# Shaping a nanobody against an anti-sigma factor antagonist

The nanobody in this study covers a mostly helical surface on an anti-sigma factor antagonist from Pseudonocardiaceae, where exposed hydrophobic side chains lie among charged ones.

Target sequence: MTAADVVVHAQGSTIEIRLSGEIDLSNSDAVREKIFASISNHLVAVTLDLSEVSYIDSAGLRVLFALTERLRLLQTKCTMIAPPGSPTRRVLEMTGMNSVAELKP

Starting nanobody: EVQLVESGGGVVQPGGSLRLSCAASGFTISDYFMYWYRQAAGIERELIASILDSGLTIYVDSVKGRFTISRDNSENTMYLQMNSLRAEDTGLYYCAAVDFSGRRVNKYWGQGTLVTVSS

Structure prediction before any mutation:
């Protein structure tokens, strides 16, 4: 299983979720489970920090898109942090993530 | 060779409906992320809808509830059903595909089909 970490920091009605490592088909279900376990219906905002993600493929992106749809249904703001010019930022932009989540540096 | 060919564009009155098609060849559409974009005169192409390889559909707010993206894997064709059309929906509509099969991500575009919404 490809190595990835999910670290959650909660502050009131907001949370920050930091992902690191590589996300692919071998671990995407586990990553999804950890992320979605932290989402509750009282949150007003979620920030997903992808700055330490070194690789993400279609399996990982399906998890991120599923998250954006769940948060939209809960009327919870979704922000994703990805450094400008990084491979992860480029993939998020190519796949249209910036149309359904706010991308920050 | 990957090819995407849009069709179904035309002239329609406000409130009307159109169905666009994107016929794909050179790849299996259910293996790719598939997209509809539109471009009005003088502005950049904007994403309006996508259907992922899993079948998950995603819409931008401006079309949600009015447009429906779908696909028919047996015909290797993606569709966009556009209802309740408005003048601001006028533009060139493009399909696109994103290929993740290698470490390098590639994006392919169709030629576009024109939709004109006018009274």
């Amino acid at each position: 299983m490809t190595a990835a970490d999910v670290v959650v920091h909660a502050q009131g009605s907001t949370i920050e979720i930091r992902l690191s490592g590589e996300i692919d088909l071998s671990n995407s279900d586990a990553v999804r489970e950890k992320i979605f376990a932290s989402i509750s219906n009282h949150l007003v905002a979620v920030t997903l920090d992808l700055s330490e993600v070194s690789y993400i493929d279609s399996a990982g992106l399906r998890v991120l898109f599923a998250l954006t749809e769940r948060l939209r249904l809960l009327q919870t703001k979704c922000t994703m942090i990805a450094p400008p010019g990084s491979p992860t930022r480029r993939v998020l932009e190519m796949t249209g993530m910036n149309s359904v989540a706010e991308l920050k540096p | 060779e990957v090819q995407l060919v849009e069709s179904g564009g035309g002239v329609v009155q406000p409130g009307g409906s159109l169905r666009l098609s994107c016929a794909a060849s050179g790849f299996t559409i259910s293996d790719y992320f598939m997209y509809w974009y539109r471009q009005a005169a003088g502005i950049e192409r904007e994403l309006i809808a996508s259907i992922l390889d899993s079948g998950l559909t995603i819409y931008v707010d401006s079309v949600k509830g009015r447009f429906t993206i779908s696909r028919d894997n047996s015909e290797n064709t993606m569709y966009l059903q556009m209802n309740s059309l408005r003048a601001e929906d006028t533009g060139l509509y493009y399909c696109a595909a994103v290929d993740f099969s290698g470490r390098r991500v590639n994006k392919y575009w169709g030629q576009g089909t024109l939709v004109t919404v006018s009274s």

Numbering runs sequentially along each chain, without an antibody scheme. At the start, the nanobody's CDR1 and CDR2 loops meet the target helix bearing Arg62 and Phe65, while CDR3 reaches target Leu61 and Met94.

All structures, and every gain or loss in binding, are computed predictions that no experiment has checked. Each variant is compared with the parent sequence, the best design up to that point, and its substitutions are carried forward only if it scores above that parent.

## 1. K107Y

Problem: What happens when K107Y puts an aromatic ring in CDR3?

Solution: The variant scores far below the parent sequence. Binder Lys107 hydrogen-bonds to the backbone of target Met94, and with tyrosine the nanobody cannot be placed reliably. Losing that bond may be part of the cost.

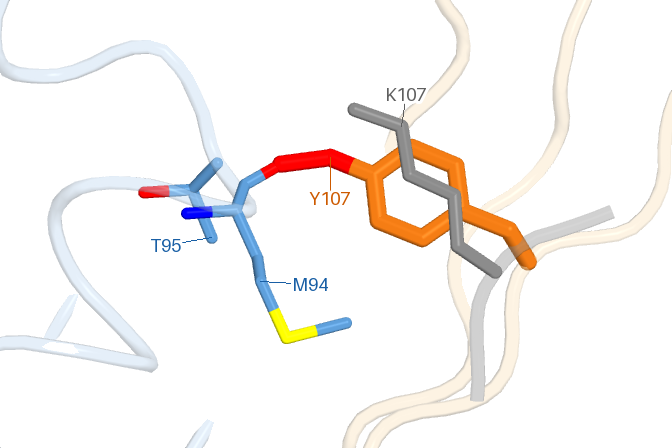
K107Y beside target Met94 and Thr95, with the old side chain gray, the new one orange and target residues blue. Throughout, dashed lines are the polar contacts of just the one model drawn; the discussion ignores those that don't recur across predictions.

## 2. I58L

Problem: How does I58L, an exchange of isomers in CDR2, compare?

Solution: It scores below the parent sequence. Binder Ile58 touches both Phe65 and Val100 of the target, whereas leucine keeps only Phe65. Since the two side chains are similarly hydrophobic, the position of the branch probably matters.

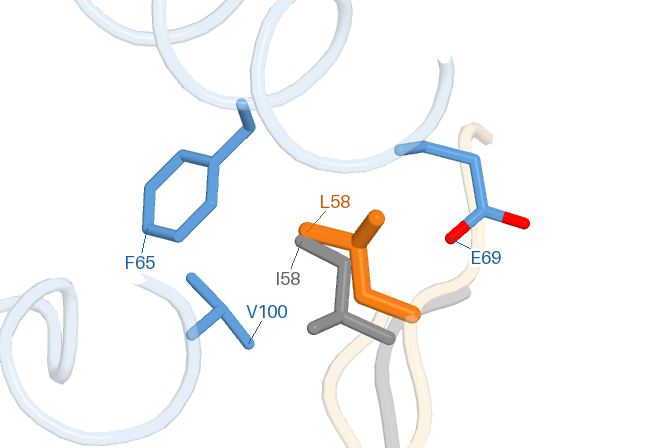
I58L with target Phe65, Glu69 and Val100.

## 3. F33Y

Problem: What follows when F33Y adds a hydroxyl group in CDR1?

Solution: This variant scores far below the parent sequence. Binder Phe33 nestles among target Ser58, Leu61, Arg62, Phe65 and Thr95, and tyrosine yields no dependable model of the complex. Such an enclosed site may offer a hydroxyl neither room nor a partner.

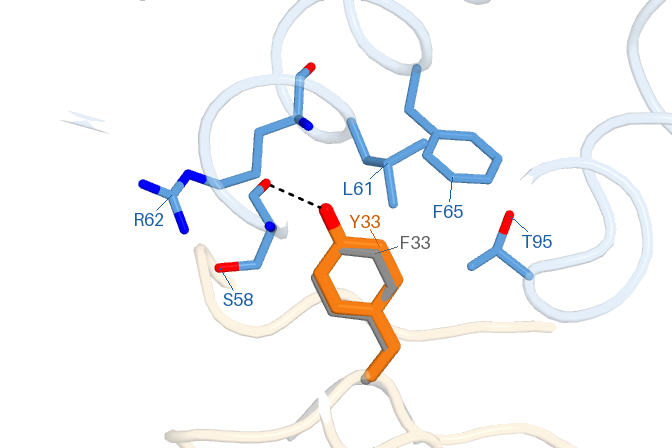
F33Y among target Ser58, Leu61, Arg62, Phe65 and Thr95.

## 4. I58R

Problem: What does a positive charge in CDR2, from I58R, do?

Solution: The variant scores far below the parent sequence. Isoleucine rests against target Phe65 and Val100, while the arginine variant has no clear docking position. A long, charged side chain probably suits this nonpolar patch poorly.

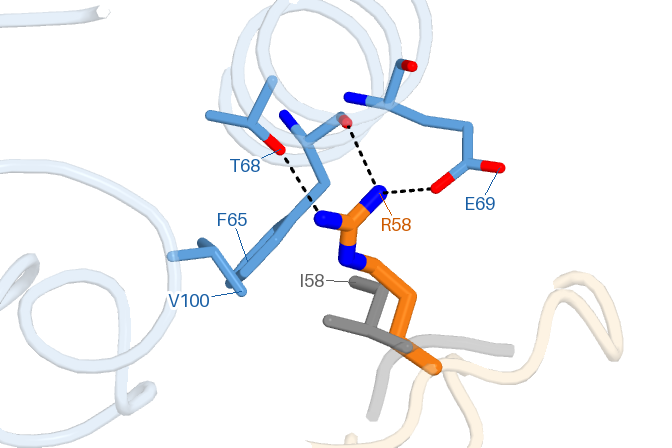
I58R with target Phe65, Thr68, Glu69 and Val100.

## 5. S54N

Problem: How does the design respond to S54N, which puts an amide in CDR2?

Solution: It scores far above the parent sequence, and S54N is carried forward. Binder Ser54 only grazes target Arg62, but asparagine lies against it. The longer polar side chain seems to fit more fully around the arginine, which already forms a salt bridge with binder Asp53.

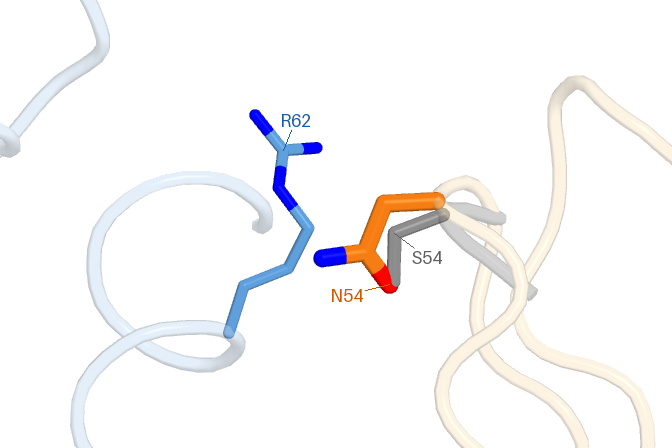
S54N next to target Arg62.

## 6. L52E

Problem: What comes of L52E, which makes a CDR2 leucine acidic?

Solution: The result scores far below the parent sequence. Binder Leu52 contacts target Arg62 and Phe65, and with glutamate the complex becomes uncertain. Although glutamate can pair with arginine, here it would probably bury a charge beside an aromatic ring.

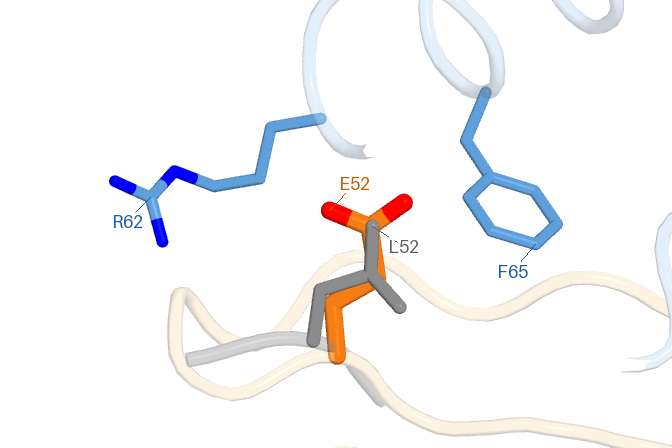
L52E with target Arg62 and Phe65.

## 7. S101A

Problem: What is the effect of removing a CDR3 hydroxyl with S101A?

Solution: The variant scores about level with the parent sequence and is not kept. Neither serine nor alanine makes a lasting contact with the target, which is consistent with the hydroxyl mattering little.

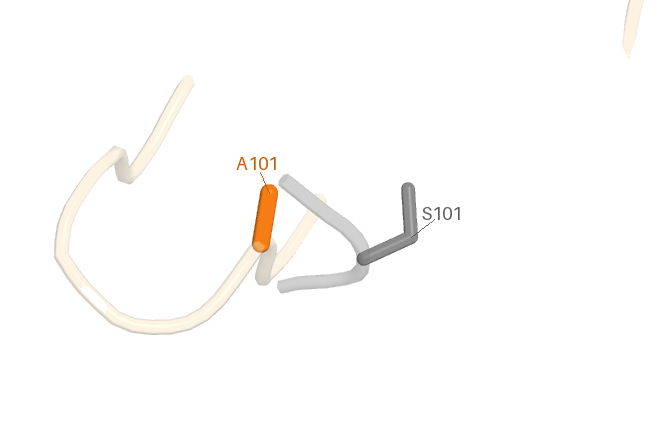
S101A, with no target residue near enough to draw.

## 8. F100N and K107I

Problem: How do F100N and K107I, both in CDR3, fare together?

Solution: The pair scores far below the parent sequence. Binder Phe100 covers target Asp57, Ser58, Leu61 and Thr95, of which asparagine retains only Asp57 and Leu61. Binder Ile107 touches target Met94 but lacks lysine's hydrogen bond. New contacts, from binder Arg103 to target Tyr55 and binder Val105 to target Val91, apparently fail to compensate. Either substitution could be responsible.

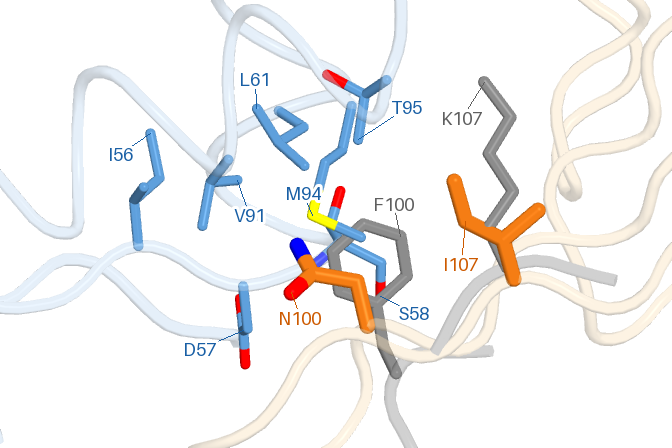
F100N and K107I with target Asp57, Ser58, Leu61, Met94 and Thr95.

## 9. L56I

Problem: What happens when L56I moves a side-chain branch in CDR2?

Solution: This variant scores far below the parent sequence. Binder Leu56 lies on target Phe65 and Ala66, while isoleucine holds no stable contact, though binder Arg103 picks up target Tyr55. Branching closer to the backbone probably keeps the side chain from reaching the helix.

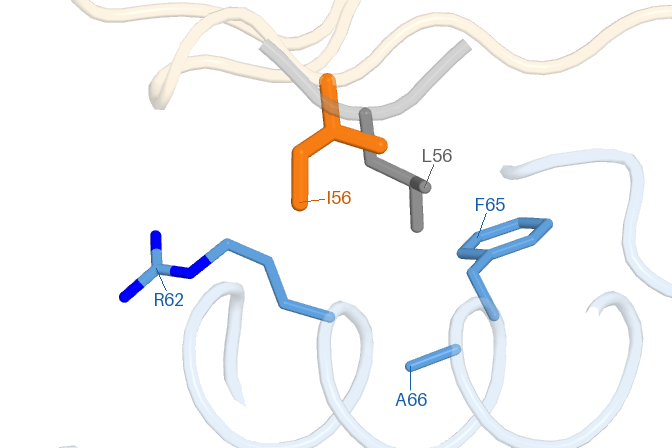
L56I near target Arg62, Phe65 and Ala66.

## 10. F33W and N54D

Problem: What results from combining F33W in CDR1 with N54D in CDR2?

Solution: The combination scores below the parent sequence. Tryptophan keeps target Ser58, Leu61 and Phe65 but trades Arg62 for Thr95. Binder Asp54 and Asp61 gain salt bridges to target Arg62 and Arg72 respectively, and binder Arg103 meets target Tyr55. However, binder Leu52 loses target Arg62 and Phe65, and binder Asp53 no longer packs against that arginine. The larger ring may displace CDR2, though its effect cannot be separated from that of N54D.

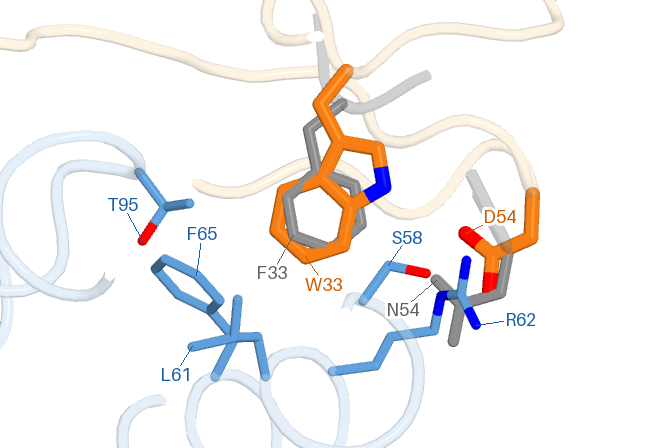
F33W and N54D with target Ser58, Leu61, Arg62, Phe65 and Thr95.

## 11. F100R and K107I

Problem: Where does the CDR3 pair F100R and K107I leave the design?

Solution: It scores far below the parent sequence. The substitutions remove the ring that lies on target Leu61 and the lysine that bonds to target Met94, and no trustworthy arrangement of the two proteins emerges. Either loss, or the new arginine, could account for this.

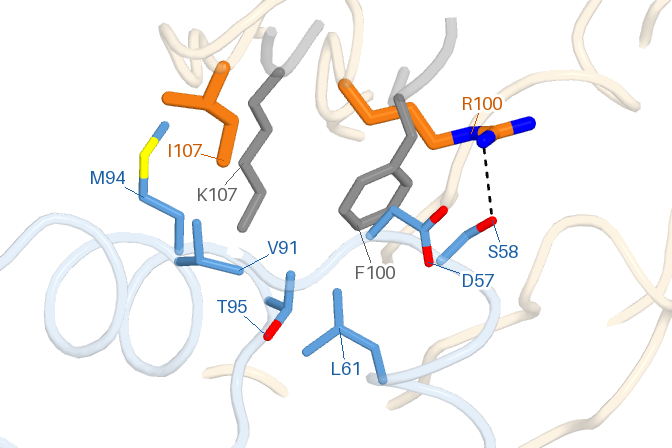
F100R and K107I with target Asp57, Ser58, Leu61, Val91, Met94 and Thr95.

## 12. F33N

Problem: What does F33N, a change from ring to amide in CDR1, bring?

Solution: The variant scores below the parent sequence. Binder Phe33 sits on target Ser58, Leu61, Arg62 and Phe65, but with asparagine the nanobody docks differently, and the new residue hydrogen-bonds to the backbone of target Gly85. This suggests that the ring helps set where the nanobody lands.

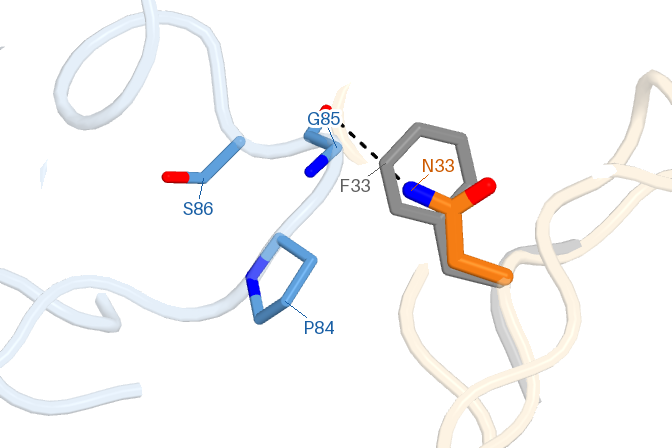
F33N near target Pro84, Gly85 and Ser86, with the old binder laid onto the new pose.

## 13. G102N and R104K

Problem: How do G102N and R104K in CDR3 affect the design?

Solution: Together they score above the parent sequence, and both are kept. Neither position touches the target steadily, before or after. Between them, however, binder Arg103 gains a salt bridge to target Glu22 and a contact with target Tyr55, while binder Val105 reaches target Val91. One or both substitutions may adjust the loop so that these neighbours are better placed.

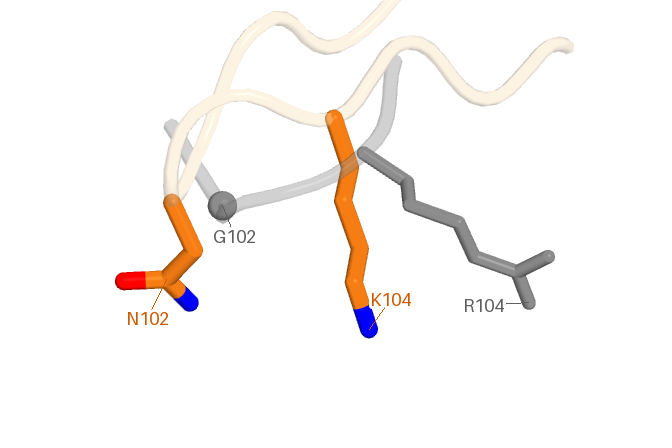
G102N and R104K, with no target residue within drawing range.

## 14. D99N

Problem: What follows when D99N removes a negative charge from CDR3?

Solution: The variant scores above the parent sequence and replaces it. Binder residue 99 has no regular target contact in either form, but neighbouring Phe100 exchanges target Thr95 for Val91. The effect looks indirect, and the contacts do not clearly explain it.

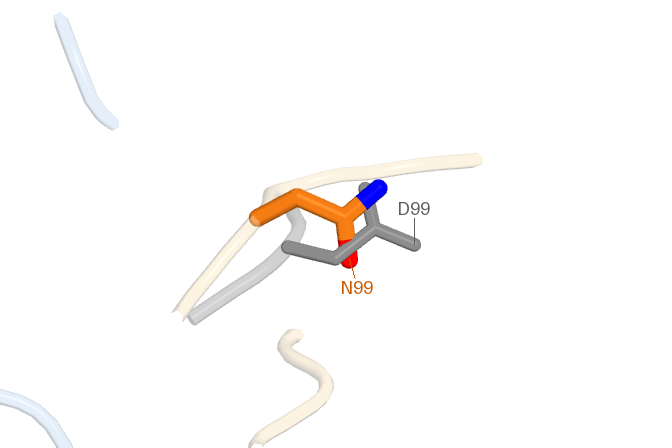
D99N, with no target residue close enough to show.

## 15. N54L and I58H

Problem: How does CDR2 respond to N54L together with I58H?

Solution: This variant scores far below the parent sequence. Binder residues 54 and 58 still touch target Arg62 and Phe65 respectively. Yet binder Phe33 loses both of those partners, and binder Leu52 loses the arginine. One or both substitutions seem to disturb the surrounding fit while keeping their own contacts.

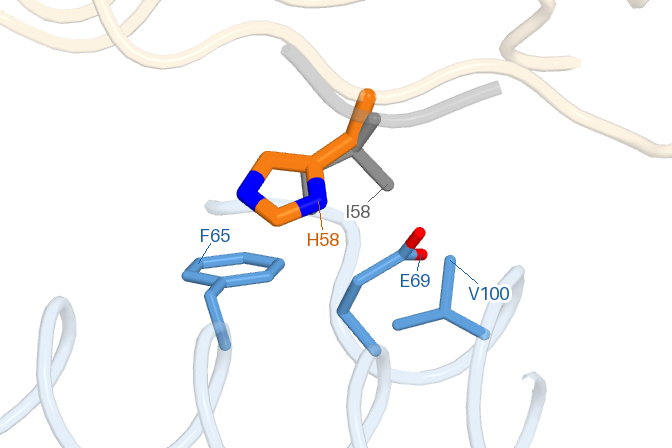
I58H with target Phe65, Glu69 and Val100.

## 16. D53G and N106G

Problem: What happens when D53G in CDR2 and N106G in CDR3 introduce glycines?

Solution: The pair scores far below the parent sequence. Binder residue 53 loses its salt bridge to target Arg62, and binder residue 106 its faint contact with target Met94. The nanobody shifts: its Asn99 and Phe100 hydrogen-bond to target Ser58 and its Phe33 reaches target Thr95, but its Leu47 leaves target Gly96 and Ser99, and its Leu52 leaves target Arg62. The missing charge pair is a plausible cause, as is extra flexibility from either glycine.

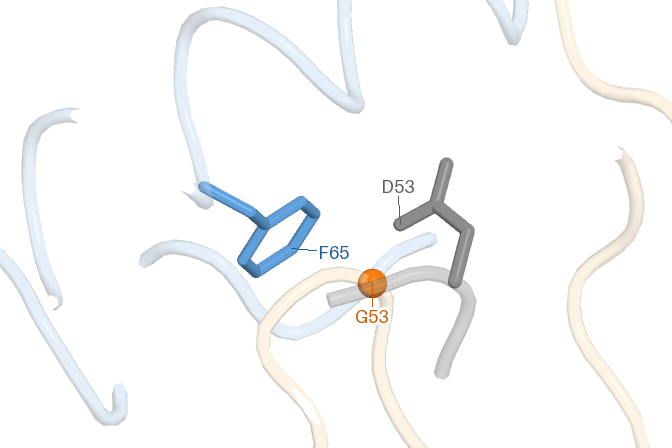
D53G near target Phe65, with the old binder laid onto the new pose.

## 17. Y35N and V105I

Problem: What comes of pairing Y35N in CDR1 with V105I in CDR3?

Solution: The variant scores above the parent sequence, so both substitutions are carried forward. Binder Tyr35 contacts target Thr95 and hydrogen-bonds to its backbone, whereas asparagine hardly reaches it. Binder Ile105 keeps valine's contacts with target Val91 and Met94, and framework Val60 gains target Ser99. Fuller hydrophobic packing may outweigh the lost bond, but neither substitution is tested alone.

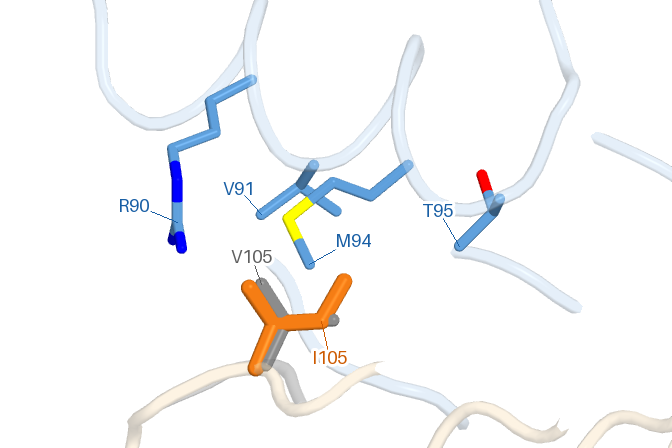
V105I with target Arg90, Val91, Met94 and Thr95.

## 18. F33A and I58F

Problem: What if F33A takes a ring out of CDR1 while I58F adds one to CDR2?

Solution: The result scores far below the parent sequence. Binder Phe33 and Ile58 both contact target Phe65, and once they are replaced the docking is unresolved. Alanine probably leaves a gap that a ring elsewhere cannot fill, although I58F may carry its own cost.

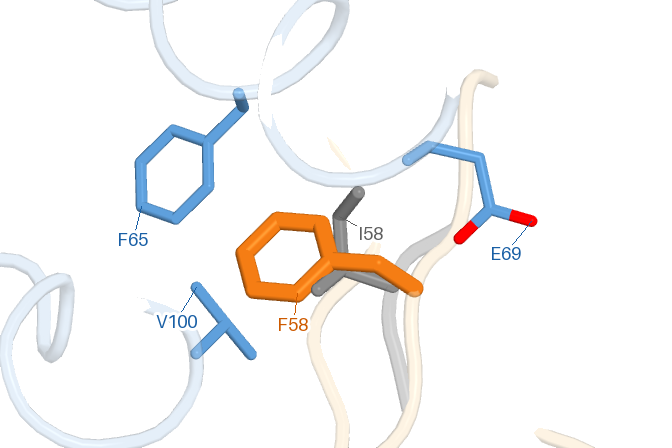
I58F with target Phe65, Glu69 and Val100, the variant laid onto the earlier design's pose.

## 19. F33Y and L52D

Problem: How does F33Y in CDR1 fare alongside L52D in CDR2?

Solution: This pair scores far below the parent sequence. Both original side chains lie against target Arg62 and Phe65, and the variant gives no convincing complex. That agrees with the separate F33Y and L52E variants, suggesting that added polarity is unwelcome here.

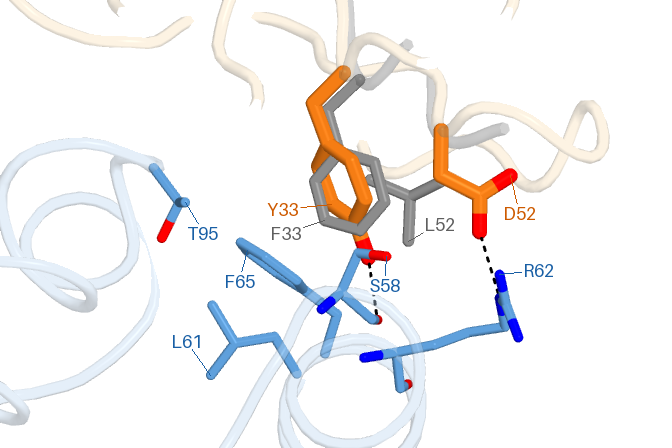
F33Y and L52D with target Ser58, Leu61, Arg62, Phe65 and Thr95.

## The resulting design

The best design is variant 17, which carries Y35N, S54N, D99N, G102N, R104K and V105I. It scores far above the starting nanobody, and its interface is predicted with confidence.

Final sequence: EVQLVESGGGVVQPGGSLRLSCAASGFTISDYFMNWYRQAAGIERELIASILDNGLTIYVDSVKGRFTISRDNSENTMYLQMNSLRAEDTGLYYCAAVNFSNRKINKYWGQGTLVTVSS

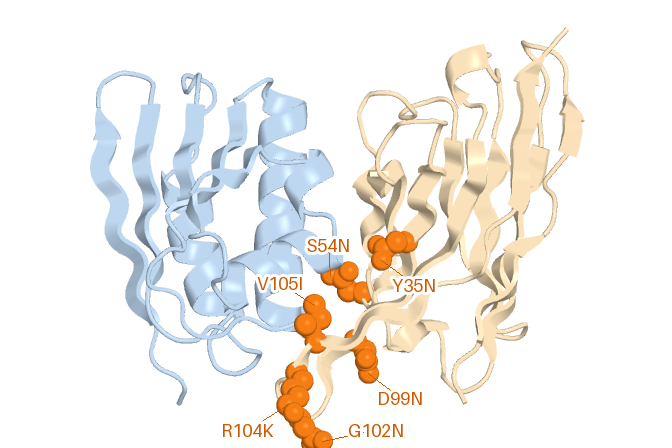
The whole final complex, with the target pale blue, the binder pale orange and side chains that differ from the start as orange spheres.

## What this target wants from a binder

The predictions favor a closely fitted hydrophobic cluster around target Phe65, made of binder Phe33, Leu52, Leu56 and Ile58. Beside it, target Arg62 is best served by binder Asp53 for a salt bridge and Asn54 for added contact.

In CDR3, they favor Phe100 over target Leu61, an aliphatic side chain at position 105 against target Val91 and Met94, and Lys107 bonded to that methionine's backbone. Binder Arg103 extends the interface to target Glu22 and Tyr55. CDR3 positions without steady contacts of their own offer room for change, apparently by repositioning their neighbours.

The predictions argue against putting polar or charged groups in the hydrophobic cluster, resizing binder Phe33, or treating leucine and isoleucine as interchangeable. They also disfavor new salt bridges or hydrogen bonds that come at the expense of packing around target Arg62 and Phe65.